Client: A helix phenylalanine that meets all three binding loops of a nanobody marks this site. The target is the microcin J25-processing protein McjB C-terminal domain-containing protein from Acidobacteriota.

Target sequence: MGLLVFEAYVRLIAFDLYLRRGSFSALYERVRGCPVRIGVARLGSVERICAAVDLATIWYWKEVLCLQRSAATVCMLRKHGIPAELVIGAQSTPFKAHAWVEADGSVVNDKPYMPTKYTVLDRC

Starting nanobody: EVQLVESGGGLVQPGRSLTLSCAASGFTFDNNARGWYRQAPGKQRELVAAIVDTMGSYADSVKGRFTISRDNAKNSIYLQMNSLRPEDTALYYCAAVEIDGDEVYWGQGTQVTVSS

Predicted complex (target, then binder):
């Protein structure tokens, strides 16, 4: 668990830097560039990796945005051999946009009802 | 300061086409979801189309007729409206919200009137 939390924390910093530069496109391309690693020993399950990101978020020195958290989670899952997608959705009333992670057809880092509350705009 | 300015509205006959434009300024980042809303007299404002990257999402009433797109170089979004019907008559608004943000930015609107 401690190694997973440290990795999660480093990834939160990396994606914070993308958000500080204000480049959604750069963040999105970075996520697209995270391959699912093949032939690696799995050190964590989906649940353990998401818990590690949650703990890292709690210890982060400022508020962690849903896009930042979800990008970190996707790339961390993929490094550990687990396919995952970053999902962006929108709600009409009031107008809101939200990001979450899906793995094996399920929301893994947020409430399971995200795809019923938000209309999916894009996946990567 | 964020500003959204719509243009391209007007009076058109049924079956014709219009393209709406929304130019944004005051954003230092491109991390916003953008959308088109419309409000007909006596009705609630409704989301017509939304976009975050290249894929658009649409209300059922406009699917197949309307297309949302964006041009990041011009910091603009567009709504191509084909096969216009009298029920598309409304004041059309551009909207933007940051992903995970609470504040919605609105334009002042552009009128689209579809009448014989």
């Amino acid at each position: 668990m401690g190694l997973l939390v440290f990795e999660a924390y480093v990834r939160l910093i990396a994606f914070d830097l993308y958000l500080r530069r204000g480049s959604f496109s750069a963040l999105y391309e970075r996520v697209r560039g995270c391959p699912v690693r093949i032939g690696v020993a799995r050190l964590g399950s989906v649940e353990r990796i998401c818990a590690a990101v949650d703990l890292a978020t709690i210890w982060y020195w400022k508020e962690v945005l849903c896009l930042q958290r979800s990008a970190a989670t996707v790339c961390m899952l993929r490094k550990h051999g687990i396919p995952a997608e970053l999902v962006i959705g929108a709600q009409s009333t009031p107008f809101k946009a939200h990001a979450w992670v899906e793995a094996d057809g399920s929301v893994v880092n947020d409430k399971p009802y995200m795809p019923t509350k938000y209309t999916v705009l894009d996946r990567c | 300061e964020v500003q959204l300015v719509e243009s391209g509205g007007g009076l058109v006959q049924p079956g014709r086409s219009l393209t709406l434009s929304c130019a944004a300024s005051g954003f230092t980042f491109d991390n916003n979801a953008r959308g088109w809303y419309r409000q007909a007299p006596g009705k609630q404002r409704e989301l017509v189309a939304a976009i975050v990257d290249t894929m658009g999402s649409y209300a059922d009433s406009v699917k197949g007729r309307f297309t949302i797109s964006r041009d990041n170089a011009k910091n603009s979004i567009y709504l191509q409206m084909n096969s216009l019907r009298p029920e598309d008559t409304a004041l059309y608004y551009c909207a933007a919200v940051e992903i995970d943000g609470d504040e919605v930015y609105w334009g002042q609107g552009t009128q689209v009137t579809v009448s014989s």

How do they meet?

Consultant: Every structure and outcome here is a computed prediction, with no assay behind it. That phenylalanine, target F24, touches binder D30 and N31 in CDR1, V52 in CDR2 and I99 in CDR3. Another, target F95, lies against binder Y37, A95, V97 and V104.

Client: The first round is D102Q, in CDR3. Is it worse at binding than the start?

Consultant: No, it is predicted to be equivalent. Glutamine gives up the salt bridge to target K96 and finds no lasting partner, so that bridge seems dispensable. The starting design remains the current lead.

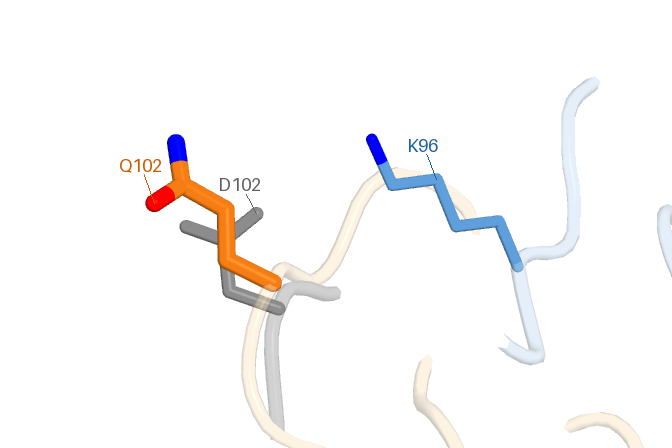
D102Q beside target K96, with the old side chain gray, the new one orange and target residues blue. The close-ups each come from a single predicted structure, whose polar contacts are dashed; the text counts only contacts that most of the models share.

Client: Up, down or flat for A33L/G35R/D53S/S57I?

Consultant: Predicted binding is far down, and no reliable complex emerges. Binder A33 and G35 originally graze target F95, so larger side chains may crowd it, but the CDR2 edits could also contribute.

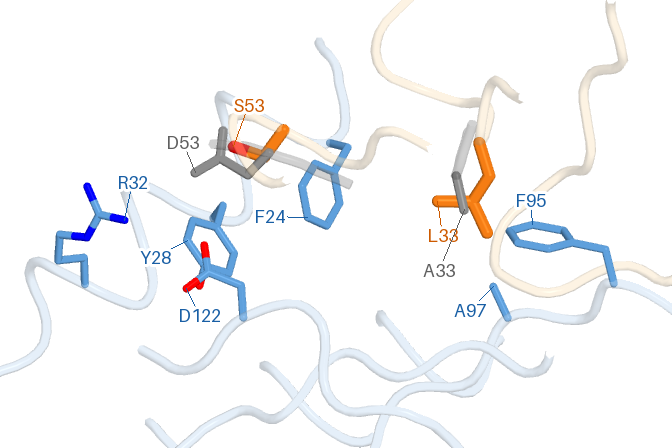
D53S and A33L with target Y28, R32, F95 and A97.

Client: How does F29Y, in CDR1, alter recognition?

Consultant: Modelled recognition is essentially unchanged. The ring moves from target G22 to L19 and R20 with no evident benefit, so F29 stays.

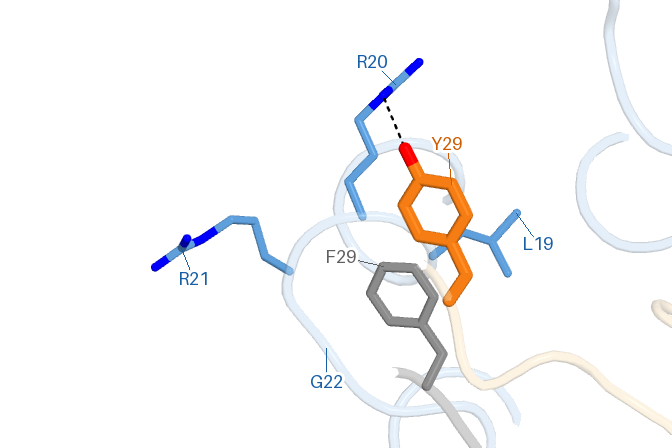
F29Y near target L19, R20 and G22.

Client: Is D30P/I51T/S57G/A95G favourable?

Consultant: No, it is predicted to be strongly unfavourable. Binder D30 hydrogen-bonds to the backbone of target G22 and F24, whereas proline, lacking both an amide hydrogen and a carboxylate, just rests on S23. Binder G95 also loosens contact with target F95, though W106 moves in. Either loss may matter.

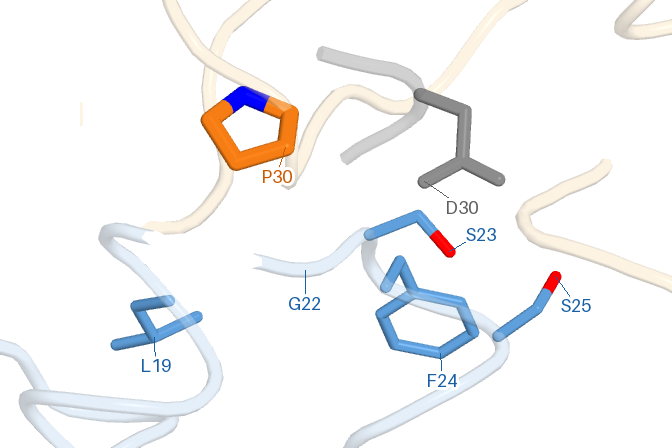
D30P beside target G22, S23 and F24.

Client: Does V97T, in CDR3, outperform the current lead?

Consultant: No, they are expected to perform alike. Threonine is shaped like valine and still meets target F95 and K96. Elsewhere, binder D53 trades its contacts for a hydrogen bond to target S25. V97 stays.

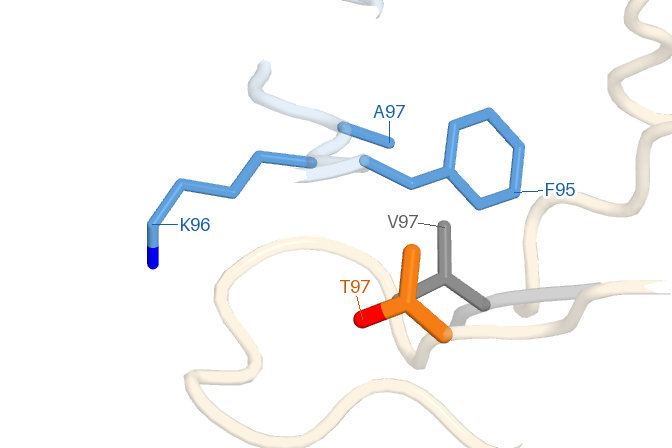
V97T with target F95, K96 and A97.

Client: Say we put D53F into CDR2. Gain, loss or no real change?

Consultant: A predicted gain, making this the current lead. Aspartate touches target Y28 and pairs with R32, but sits near the like charge of D122. Phenylalanine lies against target F24, S25 and Y28. Aromatic packing and relief from repulsion plausibly outweigh the lost salt bridge.

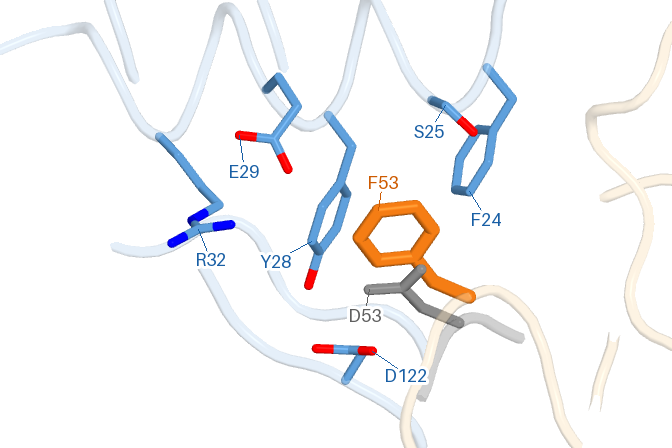
D53F among target F24, S25, Y28, R32 and D122.

Client: Is I99Q worse than the current lead?

Consultant: Yes, its computed binding is worse. Isoleucine nestles against target F24, L67, A97 and H98, while glutamine only brushes L65 and L67. A polar amide probably suits this largely hydrophobic patch poorly.

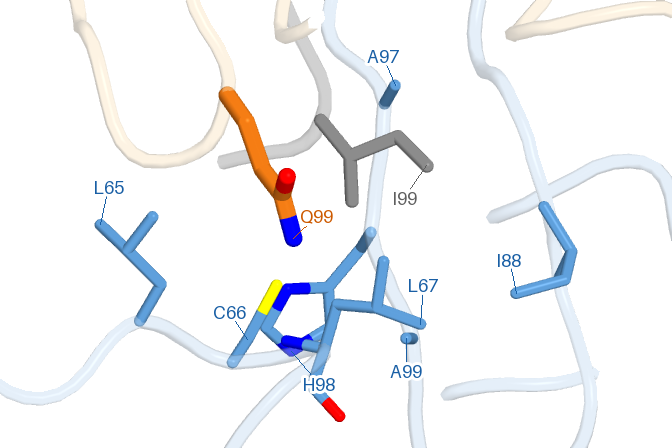
I99Q near target L65, L67, A97 and H98.

Client: Up, down or flat for F29S/F53D/M55P/S57G?

Consultant: Up, by prediction, and all four enter the current lead. Position 29 lets go of target L19 and R20, and the restored D53 touches only F24. However, P55 settles against target D122, and binder G56 gains a backbone hydrogen bond to L121. Proline and glycine may reshape CDR2 to meet that target strand, though no single edit can take the credit.

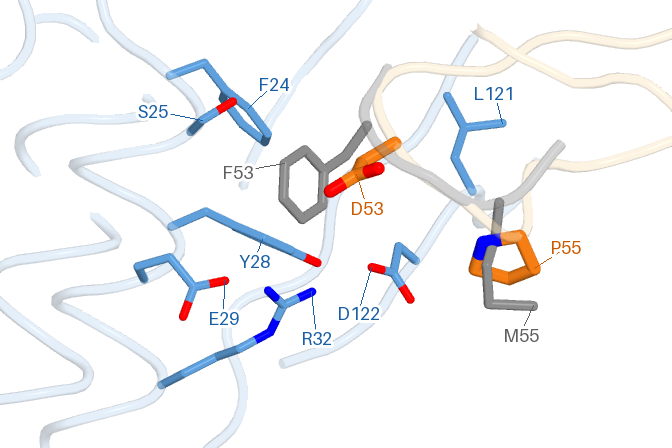
F53D and M55P with target F24, Y28, L121 and D122.

Client: How does N31F alter recognition?

Consultant: Modelled recognition improves, and the edit is carried forward. Asparagine only skims target L19, F24 and L67. Phenylalanine presses against those residues and also G22, S23 and L27, apparently filling a hydrophobic hollow that the smaller, polar side chain leaves open.

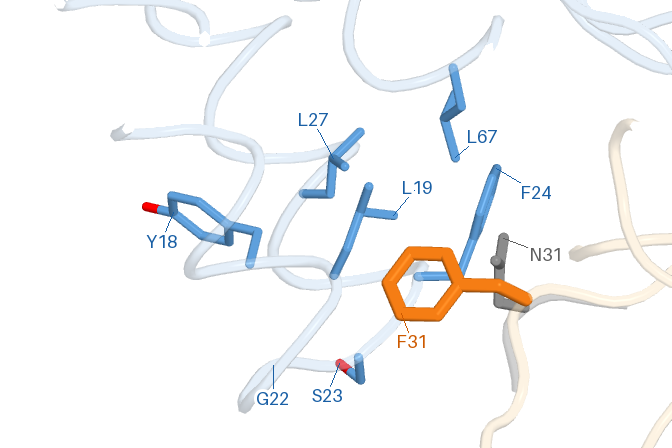
N31F among target L19, F24, L27 and L67.

Client: Is P55L a favourable change?

Consultant: It is predicted to be neutral. Leucine keeps target D122 and adds F24, Y28 and L121, but the backbone bond from binder G56 to target L121 disappears. The effects may cancel, and P55 stays.

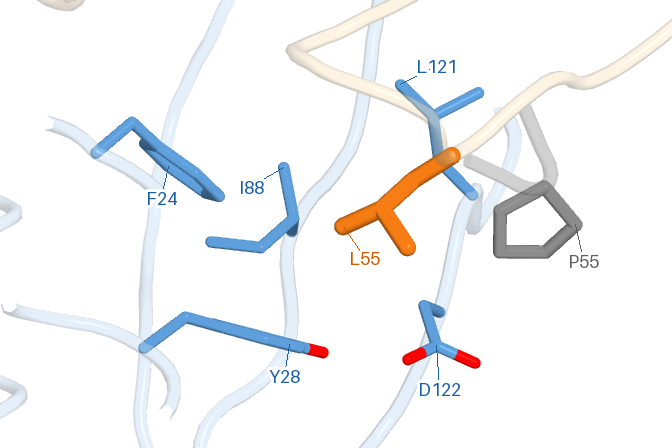
P55L with target F24, Y28, L121 and D122.

Client: Does D30I/A50I/G56Y/I99W outperform the current lead?

Consultant: No, it is expected to underperform. Tryptophan spreads across target C66, L67, I88 and the strand around H98, yet binder positions 30, 56 and 100 lose their hydrogen bonds to the backbone of target F24, L121 and A97, respectively. Extra bulk seems a poor exchange for them, though the edits cannot be separated here.

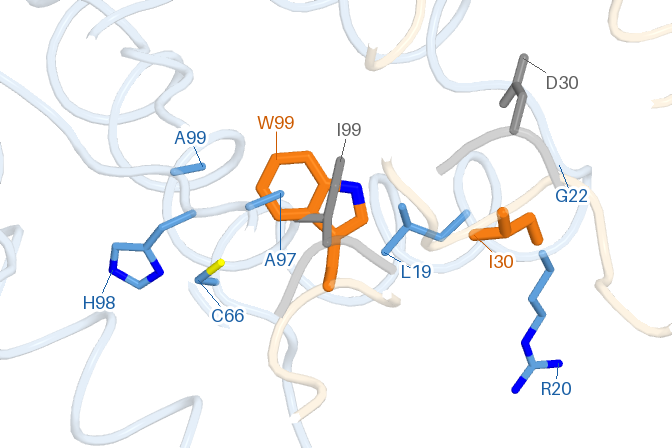
I99W and D30I with target G22, C66, A97 and H98.

Client: Suppose we introduce G35Y. Gain, loss or no real change?

Consultant: A large predicted loss, with no dependable binding arrangement. Binder G35, at the end of CDR1, lies just within reach of target F95. Having no side chain probably leaves room for that ring, which tyrosine would obstruct.

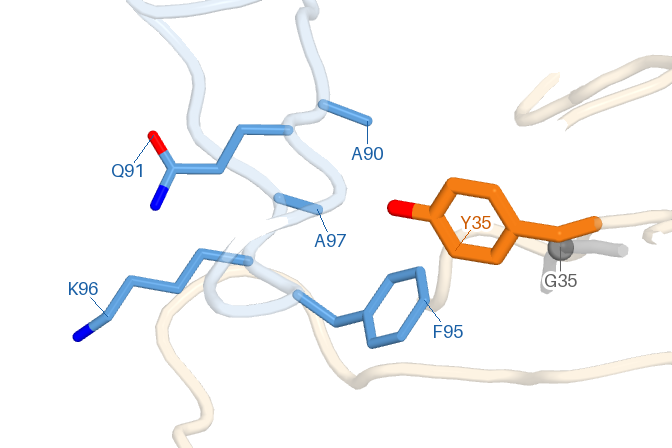
G35Y near target A90, F95 and A97.

Client: Is G101E, in CDR3, worse than the current lead?

Consultant: Yes, it is predicted to bind less well. Glycine lightly touches target K96, and glutamate forms no stable contact despite the opposite charge. The loop may need glycine's flexibility, but the contacts do not settle it.

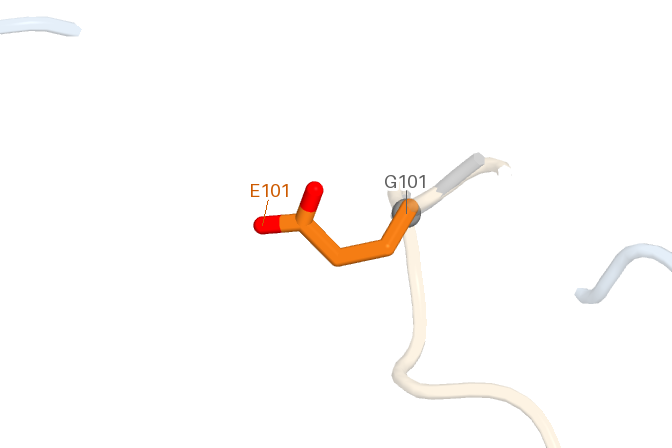
G101E on the binder, with no target residue close enough to draw.

Client: Up, down or flat for F31D/R34M/G57S/E98P?

Consultant: Computed binding is sharply down. Of the hollow that F31 occupies, aspartate reaches only target F24, and a charge is likely unwelcome among those leucines. The other edited residues make only glancing contact, but could disturb loop shape.

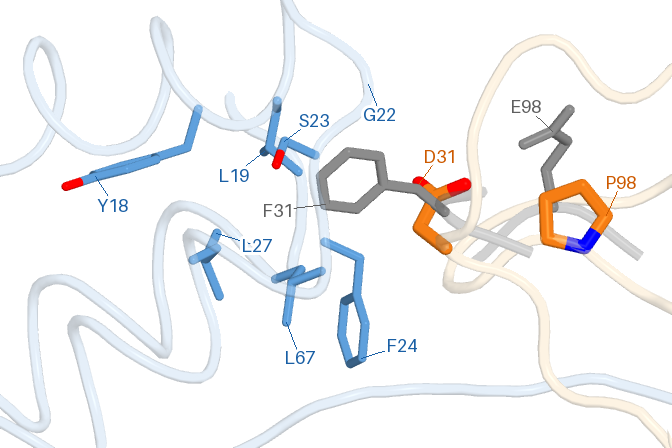
F31D and E98P, with target L19, F24, L27 and L67.

Client: How does T54D, in CDR2, alter recognition?

Consultant: Predicted recognition worsens. Both side chains merely graze target D122, so packing offers no explanation. Repulsion between the two aspartates is a reasonable guess.

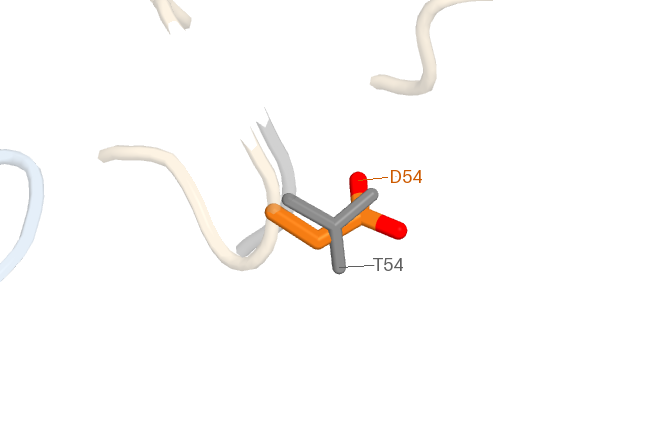
T54D on the binder, with no target residue within drawing range.

Client: Is F31L/G35P/V52G/I99V favourable?

Consultant: No, the prediction is very unfavourable and gives no trustworthy complex. Binder F31, V52 and I99, which all meet target F24, shrink together, while proline replaces the glycine near target F95. Lost packing and a distorted backbone are both possible causes.

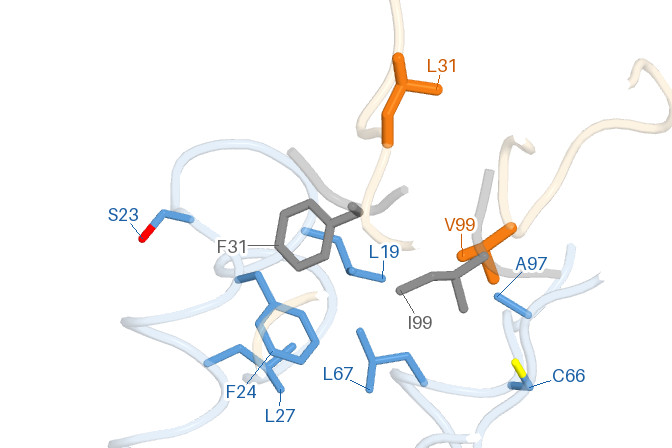
F31L and I99V, laid onto the earlier design's pose, with target L19, F24, L67 and A97.

Client: Does V52L outperform the current lead?

Consultant: No, it underperforms in the model. Leucine keeps target F24 and adds I88, but binder I99 loses its hold on F24. The longer side chain may upset the fit around that shared ring.

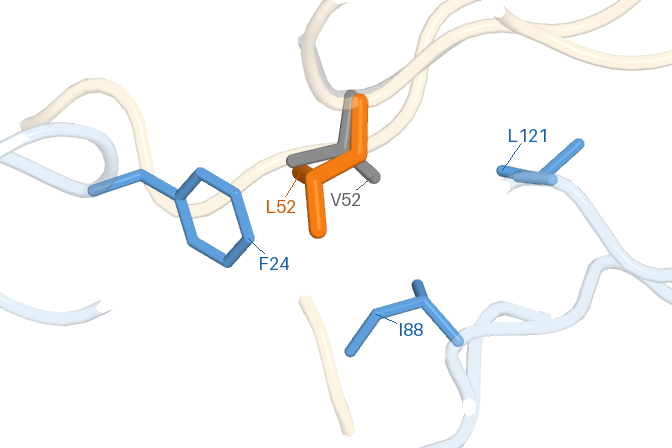
V52L beside target F24, I88 and L121.

Client: Say we make F31Y. Gain, loss or no real change?

Consultant: No real change is predicted. Tyrosine keeps the same packing and adds hydrogen bonds to the backbone of target Y18 and S23. These may only repay the cost of taking its hydroxyl out of water. F31 stays.

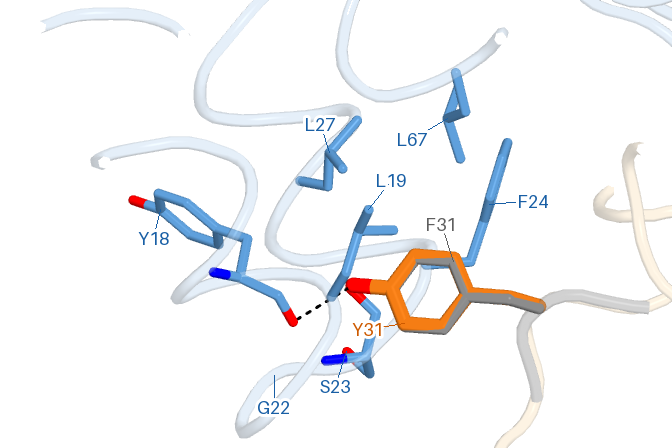
F31Y among target Y18, L19, S23, F24 and L67.

Client: Is G56Y alone worse than the current lead?

Consultant: Yes, its predicted binding is far worse, with no credible placement on the target. Glycine's backbone bond to target L121 probably needs a close approach or a conformation that tyrosine hinders. The earlier combination containing G56Y also loses that bond, though why it suffers less is unclear.

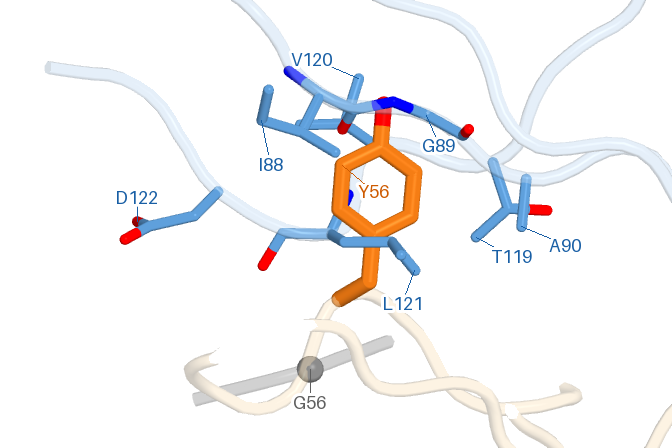
G56Y, laid onto the earlier design's pose, near target T119, V120 and L121.

Client: Which design comes out best overall?

Consultant: The one carrying F29S/N31F/M55P/S57G, with position 53 back at its original aspartate. It is predicted to bind far better than the start, and its interface is modelled with confidence.

Final sequence: EVQLVESGGGLVQPGRSLTLSCAASGFTSDFNARGWYRQAPGKQRELVAAIVDTPGGYADSVKGRFTISRDNAKNSIYLQMNSLRPEDTALYYCAAVEIDGDEVYWGQGTQVTVSS

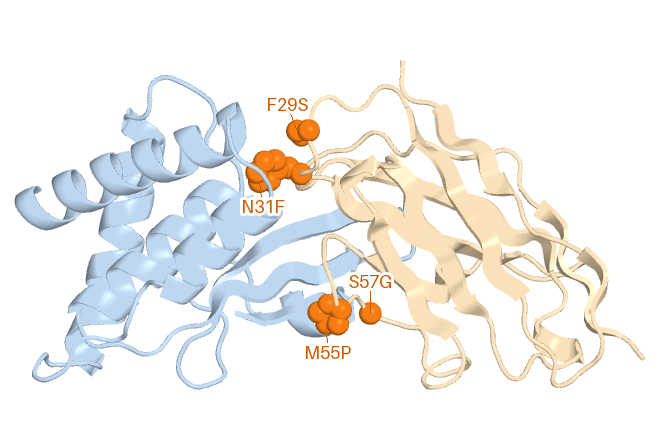
The final complex, with the target pale blue, the binder pale orange and side chains that differ from the start as orange spheres.

Client: So what does this target want from a binder?

Consultant: The predictions favour hydrophobic packing around target F24: phenylalanine or tyrosine at binder position 31, valine over leucine at 52, and isoleucine over glutamine at 99. Target F95 rests against binder Y37, A50, A95, V97 and V104, and appears to need the space left by G35.

They also favour keeping the hydrogen bonds from binder D30, G56 and D100 to the target backbone, although leucine at 55 seems able to offset losing the G56 bond. Threonine at 97 and glutamine at 102 are tolerated in the starting design. Avoid bulk at 35 and 56, and new acidic side chains at 54 and 101. In these models, added contacts tend to help when they fill open space without displacing the interactions already there.